# Nanobody design against a Paenibacillus phosphotransferase

The target is a phosphotransferase enzyme family protein from an unclassified Paenibacillus.

Target sequence: MSDVLSYGRTVGEISFALQQFESDSVDVAYPAIAFHDFYNLHSLSNQTKINEFLVCPPFEIDAEQIAVLQGYYECGFNRAPELNVLPKQMVHHDILVFNLLIDPQSREMSGVLDFDFAARDIRIWELSICLNHLLQHEDQTLTKVELFLDEYRKNMRLTRAEIDWIPYTMQLYYVSLLSIYIGQHLAGRNIASYFQLMLKQLMIRKEWMERNQHEFVEMLYSKCL

Starting nanobody, numbered sequentially along the chain: QVQLQESGGGLVQAGGSLRLSCAASGTTFNILITGWYRQAPGKERELVASINIIGDTKYADSVKGRFTISRDNAKNTVYLQMNSLKPEDTAVYYCAVEVFFPGPRPREETYWGQGTQVTVSS

The predicted pose of the binder on its target:
Amino acid sequence: MSDVLSYGRTVGEISFALQQFESDSVDVAYPAIAFHDFYNLHSLSNQTKINEFLVCPPFEIDAEQIAVLQGYYECGFNRAPELNVLPKQMVHHDILVFNLLIDPQSREMSGVLDFDFAARDIRIWELSICLNHLLQHEDQTLTKVELFLDEYRKNMRLTRAEIDWIPYTMQLYYVSLLSIYIGQHLAGRNIASYFQLMLKQLMIRKEWMERNQHEFVEMLYSKCL
Amino acid sequence: QVQLQESGGGLVQAGGSLRLSCAASGTTFNILITGWYRQAPGKERELVASINIIGDTKYADSVKGRFTISRDNAKNTVYLQMNSLKPEDTAVYYCAVEVFFPGPRPREETYWGQGTQVTVSS
Repeated sequence: MSDVLSYGRTVGEISFALQQFESDSVDVAYPAIAFHDFYNLHSLSNQTKINEFLVCPPFEIDAEQIAVLQGYYECGFNRAPELNVLPKQMVHHDILVFNLLIDPQSREMSGVLDFDFAARDIRIWELSICLNHLLQHEDQTLTKVELFLDEYRKNMRLTRAEIDWIPYTMQLYYVSLLSIYIGQHLAGRNIASYFQLMLKQLMIRKEWMERNQHEFVEMLYSKCL
Repeated sequence: QVQLQESGGGLVQAGGSLRLSCAASGTTFNILITGWYRQAPGKERELVASINIIGDTKYADSVKGRFTISRDNAKNTVYLQMNSLKPEDTAVYYCAVEVFFPGPRPREETYWGQGTQVTVSS
């Protein structure tokens, strides 16, 4: 429980600091990405290569899960212009436990490492990524989300439009990762287990949203508007 | 930090059965693979059985048909059911987990338990 509070506070503080850094640094050219721009996340995994992979996978993948994934590619591609107009800032894109420094005395997170994927993007990517990490265990309760958000909200507020998109960007996160993994496969890396695990996480998150989206969005409105 | 607690070892007669347990605790966001390894005196540690997050299993040839690995995700616990035990199964059995850190650059780290003795008398 204290780890969830510390994680929420750290993510909120990092997000706020990255927002302030951008506004203070008028002469710095930032890299920019759209993490939902699946066909441009890896130089080897363009639309043609991704479509070929999904039609004839190089390892065994559940056909129903492939069909669901293909639906996310189509819908996400068609809706990308709606996402592109949301508020932007510098985004870390990879705030995981192993990227965080923990003070051994307090057991609190005291810093973050590995800014290799930091870029200007729609800012809800940070929250969406971190909420997925929070929910990747079997104990996928809204109580954990509530505790996270109680600390996150101390530094960050979101627009209603942003909140309305978070359930979808949480699902699209896995599509973005799978696009990158396809590119890594084309570069010769063995990604079969990673692909299967993240595709399973997409299915779990889809089902979780079917059960929880209304209450989850109301919680976001209550805590983060 | 991940911590692993093995249990269920002991002394058993040939032909008997034991069930080993490996309970994981600490920050364990994504255990990718849990495996059982064994090391007999004077021999190298060898993989006995493993199970990954989607339920795929692997077994050493010497234990196929006799040992079964299974998982209880609610308890973060993996079991090794060992049937038809032979004296050559005598070893210290170690639980190991490979923790997957998802992201654009996926990473893995391996954590080991302290081991539990299994002794099979003839």

Every structure and binding effect here comes from computational prediction, not experiment.

## Trial 1: Ile53→Phe

Benchmarked against the starting design, Ile53→Phe ranks far higher for predicted binding. In CDR2, Ile53 rests on target Leu197, while the larger Phe also reaches Ile204, probably covering more of this hydrophobic helix face. The nanobody shifts, bringing its Thr28 and Phe29 against target Asp3 and breaking its Arg107 salt bridge to Asp114. This variant becomes the template, the best design so far, on which further changes are made.

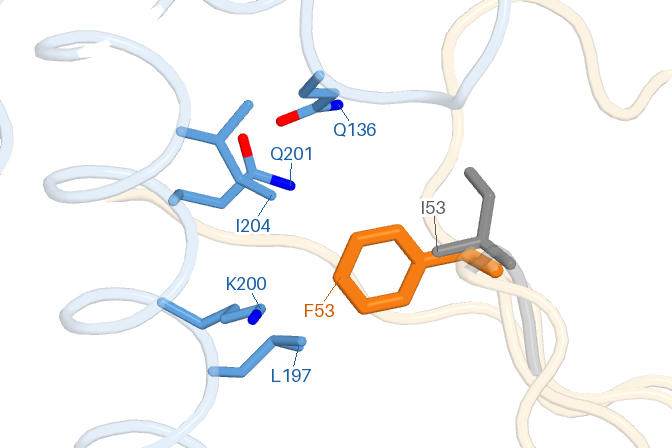
Ile53→Phe near target Leu197 and Ile204, with the old side chain gray, the new one orange and target residues blue. Only one of the repeated predictions is pictured each time, with dashes for its possible hydrogen bonds; the text goes by what most predictions agree on, which may be fewer bonds.

## Trial 2: Phe53→Ile/Arg105→Phe/Glu109→Tyr

These changes produce much looser predicted binding than the template. They undo the CDR2 substitution and remove the salt bridge from CDR3 Arg105 to target Asp116, whereas Glu109 has no stable contact to lose. The variant cannot be placed reliably, so its own contacts are unknown.

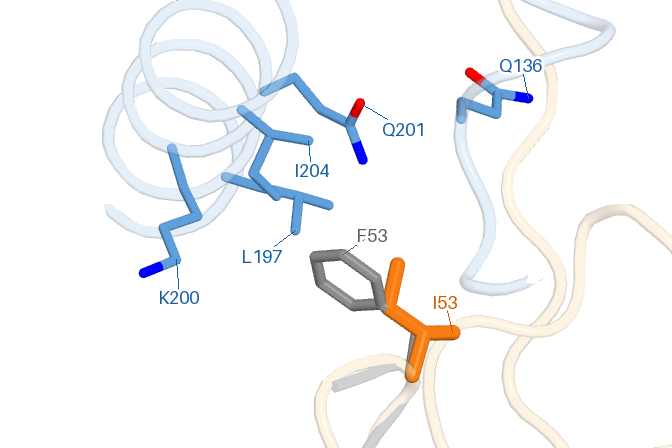
Phe53→Ile overlaid near target Leu197 and Ile204.

## Trial 3: Pro106→Leu

The Pro106→Leu variant looks like a far worse binder than the template in the model. CDR3 Pro106 nestles against target Tyr181, Arg189 and Tyr194, and its backbone hydrogen-bonds to Arg189. Leu keeps those neighbors and adds Gln184, but the hydrogen bond disappears. Proline's rigid ring may hold the loop in a shape that fits here.

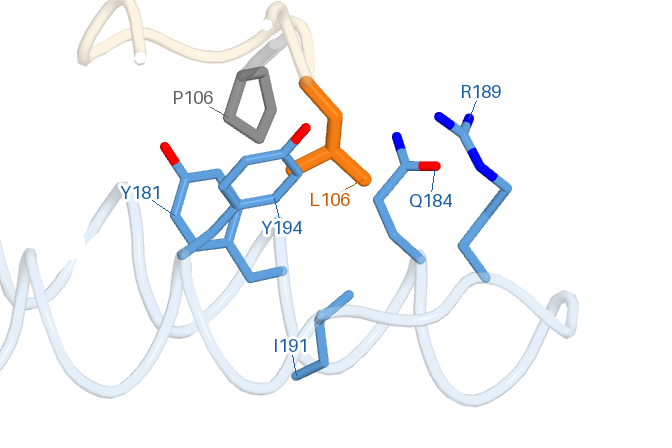
Pro106→Leu among target Tyr181, Gln184, Arg189 and Tyr194.

## Trial 4: Ile31→Phe/Arg105→Glu

Compared with the template, this binder shows a loss of predicted affinity. CDR1 Ile31 sits against target Gln136, Leu197 and Gln201, but Phe finds no lasting contact in the shifted pose. Glu105 stays on target Phe117 and swaps the Asp116 salt bridge for one with Arg189. Either change could be responsible.

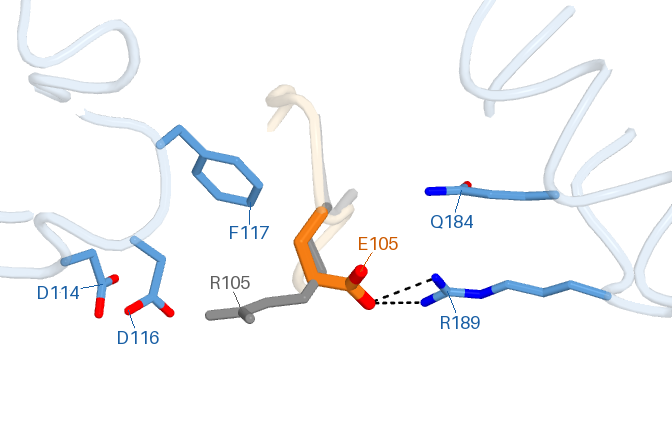
Arg105→Glu near target Asp116, Phe117 and Arg189.

## Trial 5: Phe29→Ser/Glu109→Arg

Predicted affinity for this variant goes down. CDR1 Phe29 lies against target Asp3, Val4, Tyr7, Val97 and Leu134. As the pose shifts, the small Ser gives up that largely hydrophobic patch and hydrogen-bonds to Gln136 and Gln201. Arg109 gains contact with target Phe98, but the combined trade appears unfavorable.

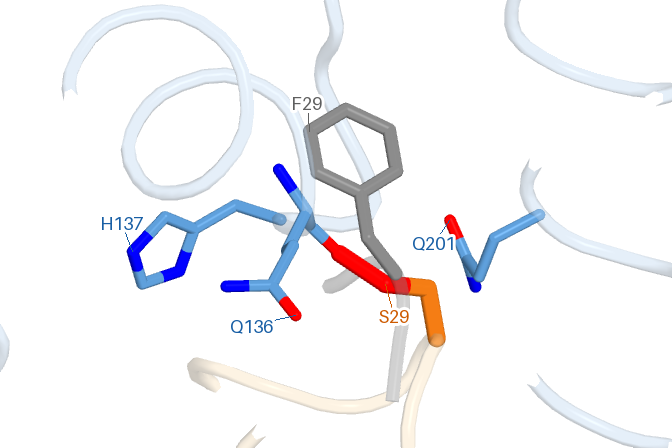
Phe29→Ser near target Gln136, His137 and Gln201.

## Trial 6: Gly103→Tyr/Arg105→Lys

Set against the template, this pair ranks lower for predicted binding. In CDR3, Tyr103 reaches target Phe35, Phe117, Leu177 and Ile180, but loses the backbone hydrogen bond that Gly makes to Tyr181. Lys105 keeps the positive charge yet misses Asp116, only grazing Gln184 and Arg189. The extra hydrophobic contact apparently does not make up for the lost polar links.

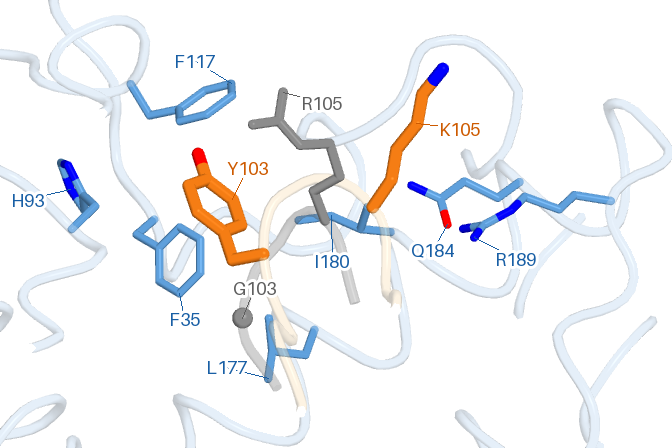
Gly103→Tyr/Arg105→Lys near target Phe35, Phe117, Ile180 and Arg189.

## Trial 7: Phe29→Val/Pro104→Val

These changes produce much looser modelled binding. The pose moves, and Val29 touches only target Gln136, abandoning the patch that Phe covers. In CDR3, Val104 retains proline's Phe117 contact and backbone hydrogen bond to Gln184, exchanging Leu177 for Phe35 and Ile180. Lost CDR1 packing and a more flexible CDR3 are both plausible causes.

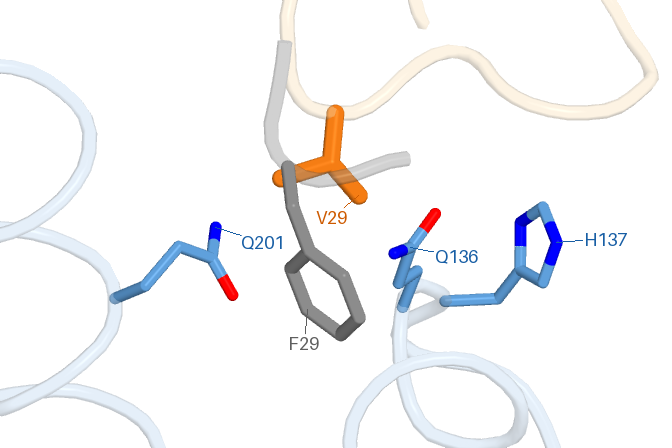
Phe29→Val near target Gln136 and His137.

## Trial 8: Asn30→His/Pro106→Ser/Glu109→Thr

This variant is predicted to be a far worse binder than the template, and it has no dependable pose. CDR1 Asn30 only brushes the target and Glu109 makes no consistent contact. That leaves the well-packed Pro106 as the main suspect, in line with trial 3, though it is not isolated here.

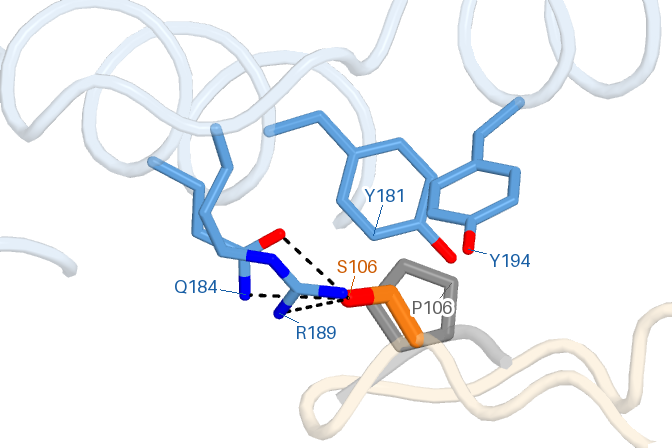
Pro106→Ser near target Tyr181, Arg189 and Tyr194.

## Trial 9: Phe29→Asp/Ile31→Leu

Relative to the template, this binder shows a loss of computed affinity. In the shifted pose, Asp29 leaves the hydrophobic patch and lands near target Glu138, where like charges should repel. Leu31, although an isomer of Ile, holds none of the old contacts with target Gln136, Leu197 and Gln201.

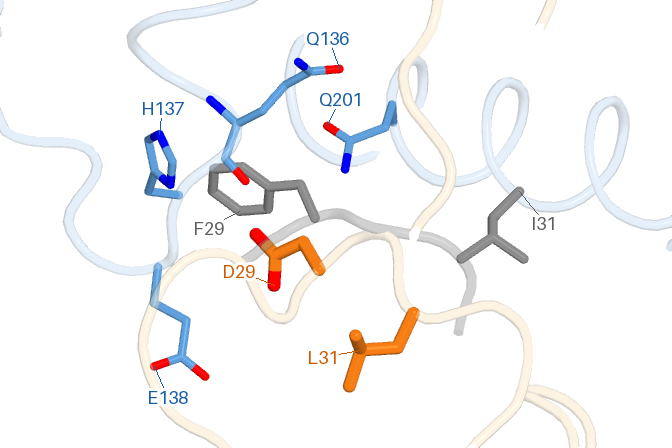
Phe29→Asp/Ile31→Leu near target Gln136, Glu138 and Gln201.

## Trial 10: Ile31→Asn

Predicted affinity for Ile31→Asn drops sharply, and the model finds no convincing placement. A polar amide is probably a poor substitute for Ile against target Leu197. Since the Phe and Leu replacements also lose contact, this template may need Ile's shape as well as its hydrophobicity.

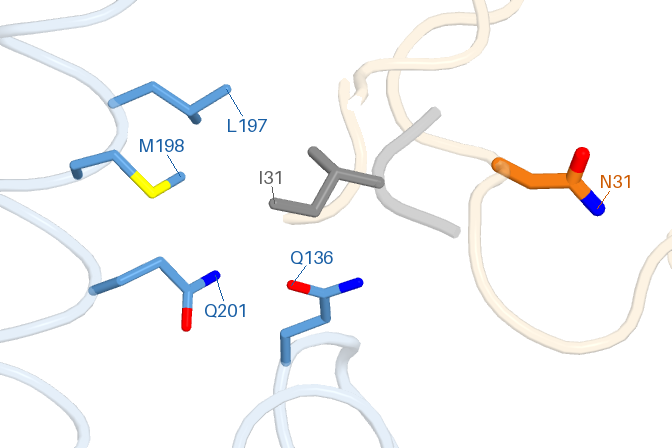
Ile31→Asn overlaid near target Gln136, Leu197 and Gln201.

## Trial 11: Thr27→Asp

Benchmarked against the template, Thr27→Asp ranks far lower for predicted binding. CDR1 Thr27 has no regular partner, whereas Asp touches target His137. Meanwhile, binder Thr28 loses its hydrogen bond to target Asp3, and Phe29 loses its backbone bond to Gln136. The new charge may unsettle CDR1, but with gains elsewhere, the contacts do not fully explain so large a drop.

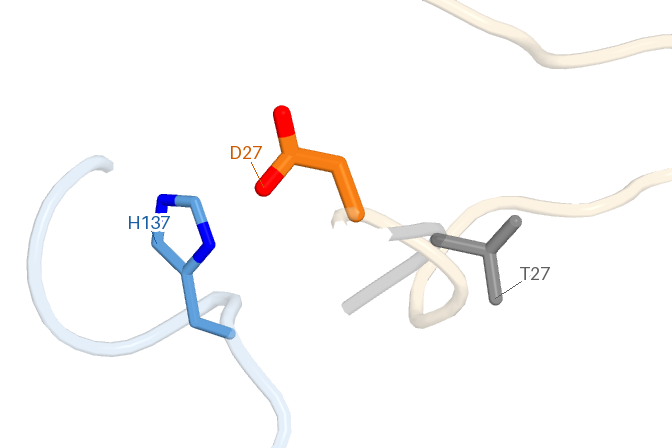
Thr27→Asp beside target His137.

## Trial 12: Phe29→Gln/Ile31→Gly/Pro104→Tyr

This combination produces much looser predicted binding than the template, with no trustworthy pose. It strips out the CDR1 hydrophobic groups resting on target Leu134 and Leu197, and puts a bulky ring where Pro104 meets target Phe117. The effects cannot be separated.

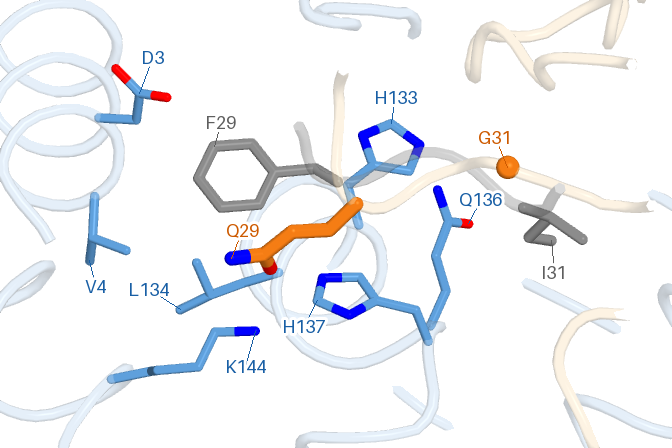
Phe29→Gln/Ile31→Gly overlaid near target Val4, Leu134 and Gln136.

## Trial 13: Thr28→Ile/Phe29→Ser/Phe100→Leu

This variant looks like a better binder than the template in the model. The pose shifts, and binder residue 28 trades target Asp3 for a backbone hydrogen bond to His137. Ser29 settles against Gln136 and His137, while binder Asn30 takes over the Leu197 and Gln201 contacts from Ile31. In CDR3, Leu100 touches target Tyr194 and Leu197 just as Phe does.

Ser29 also appears in the unsuccessful trial 5, so its value seems to depend on the accompanying changes. All three carry forward into the new template.

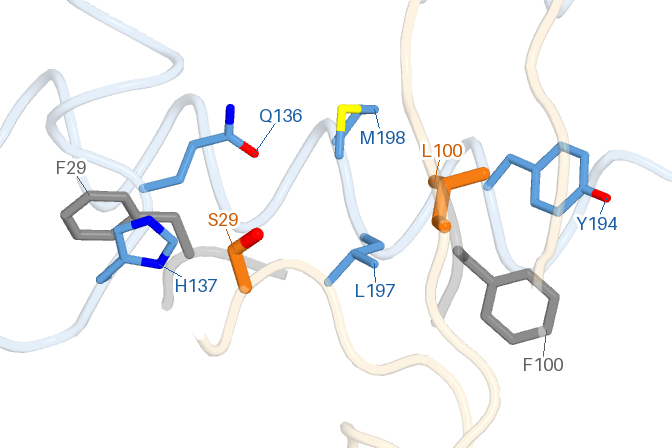
Phe29→Ser/Phe100→Leu near target Gln136, His137, Tyr194 and Leu197.

## Trial 14: Phe53→Leu

Compared with the new template, Phe53→Leu shows a large loss of predicted affinity. Phe53 now spans target Gln196, Leu197 and Lys200, while Leu reaches only Ser193 and Leu197. Together with trial 1, this suggests that the helix favors a broad aromatic ring over a smaller aliphatic group.

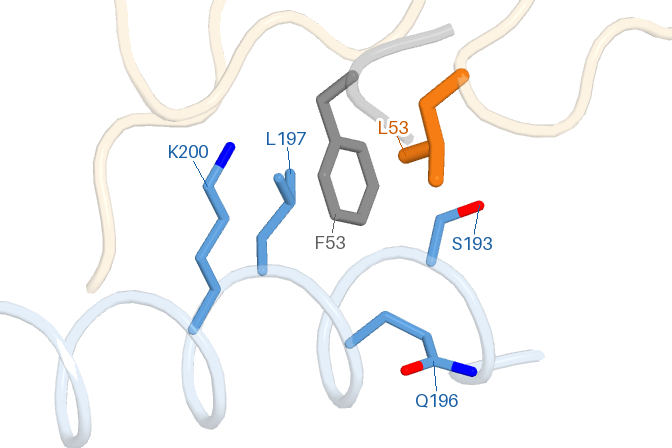
Phe53→Leu near target Ser193, Gln196, Leu197 and Lys200.

## Trial 15: Ile54→Tyr

Predicted affinity for Ile54→Tyr falls steeply. CDR2 Ile54 only skims target Gln196, whereas Tyr presses against it and hydrogen-bonds to the Ala192 backbone. However, binder Thr27 and Ser29 lose His137, and Asn30 loses Leu197. Accommodating the large ring may come at CDR1's expense.

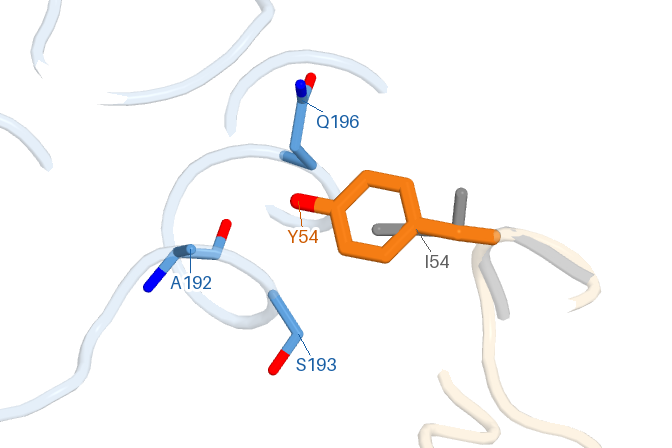
Ile54→Tyr near target Ala192 and Gln196.

## Trial 16: Ser29→Val/Phe101→Gly/Arg105→Leu

Against the template, this variant ranks far lower for predicted binding. Val29 keeps target His137 but loses Gln136. In CDR3, Gly101 has no side chain to replace Phe's packing against target Leu96 and Phe98, and Leu105 stays on Phe117 but cannot pair with Asp116. Each change removes something, so none can be singled out.

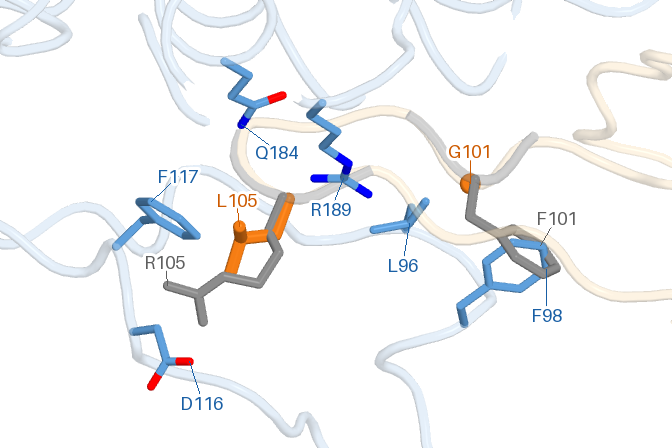
Phe101→Gly/Arg105→Leu near target Leu96, Phe98, Asp116 and Phe117.

## Trial 17: Ile54→Leu/Arg107→Phe

These changes produce tighter predicted binding than the template. Leu54, like Ile, makes only slight contact with target Gln196. CDR3 Arg107 hardly reaches target Asn99, whereas Phe lies against target Phe98. Binder Leu100 also gains Met198, and Pro106 regains its packing and backbone hydrogen bond with Arg189. The aromatic pairing is the likelier explanation, though it is not tested alone. Both changes are kept.

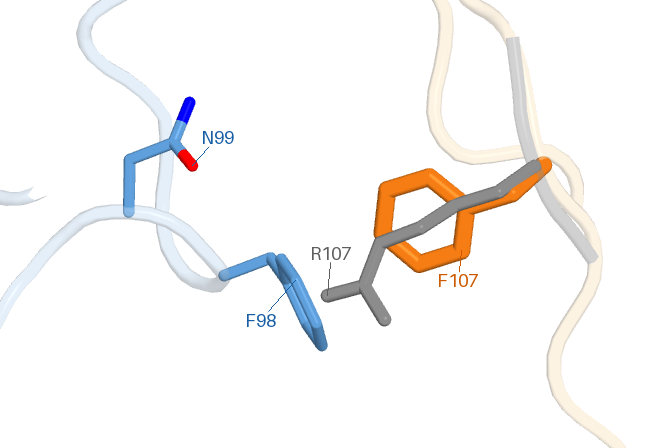
Arg107→Phe near target Phe98 and Asn99.

## The resulting design

The best design carries Thr28→Ile/Phe29→Ser/Ile53→Phe/Ile54→Leu/Phe100→Leu/Arg107→Phe. It has a confidently modelled interface and is predicted to bind far better than the starting nanobody.

Final sequence: QVQLQESGGGLVQAGGSLRLSCAASGTISNILITGWYRQAPGKERELVASINFLGDTKYADSVKGRFTISRDNAKNTVYLQMNSLKPEDTAVYYCAVEVLFPGPRPFEETYWGQGTQVTVSS

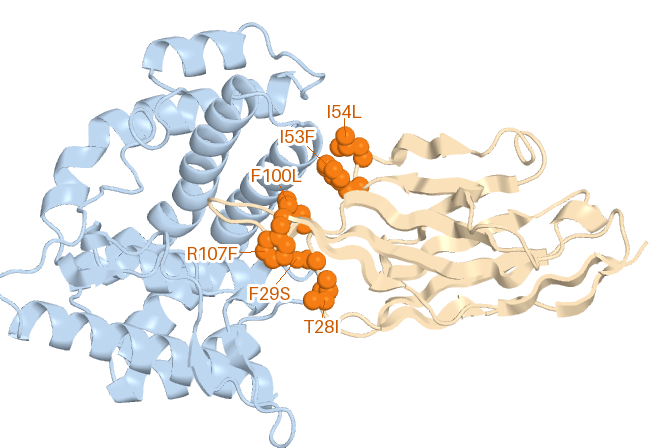
The final complex, with the target pale blue, the binder pale orange and side chains that differ from the start as orange spheres.

## What this target wants from a binder

The predictions favor hydrophobic coverage of the target helix bearing Tyr194, Leu197 and Met198, supplied by binder Leu32, Phe53, Leu100 and Pro102. The clearest preference is for Phe at 53, where Ile and Leu both do much worse.

In CDR3, they favor keeping Gly103, Pro104 and Pro106, whose backbones hydrogen-bond to target Tyr181, Gln184 and Arg189. Only Pro106 is tested alone. Binder Arg105 pairs with target Asp116, and every variant replacing it fares worse, though always alongside other changes. Binder Glu108 hydrogen-bonds to target Tyr194, and an aromatic side chain at 107 appears to suit target Phe98.

CDR1 seems to work as a unit, relying either on hydrophobic Phe29 and Ile31, or on Ile28, Ser29 and Asn30 arranged along target Gln136, His137 and Gln201. In the templates tested, the predictions disfavor Asp at 27, Asn at 31 and Tyr at 54, and probably a negative charge at 29 near target Glu138. They also warn against judging a change by its new contacts alone, since those can cost the binder its hold elsewhere.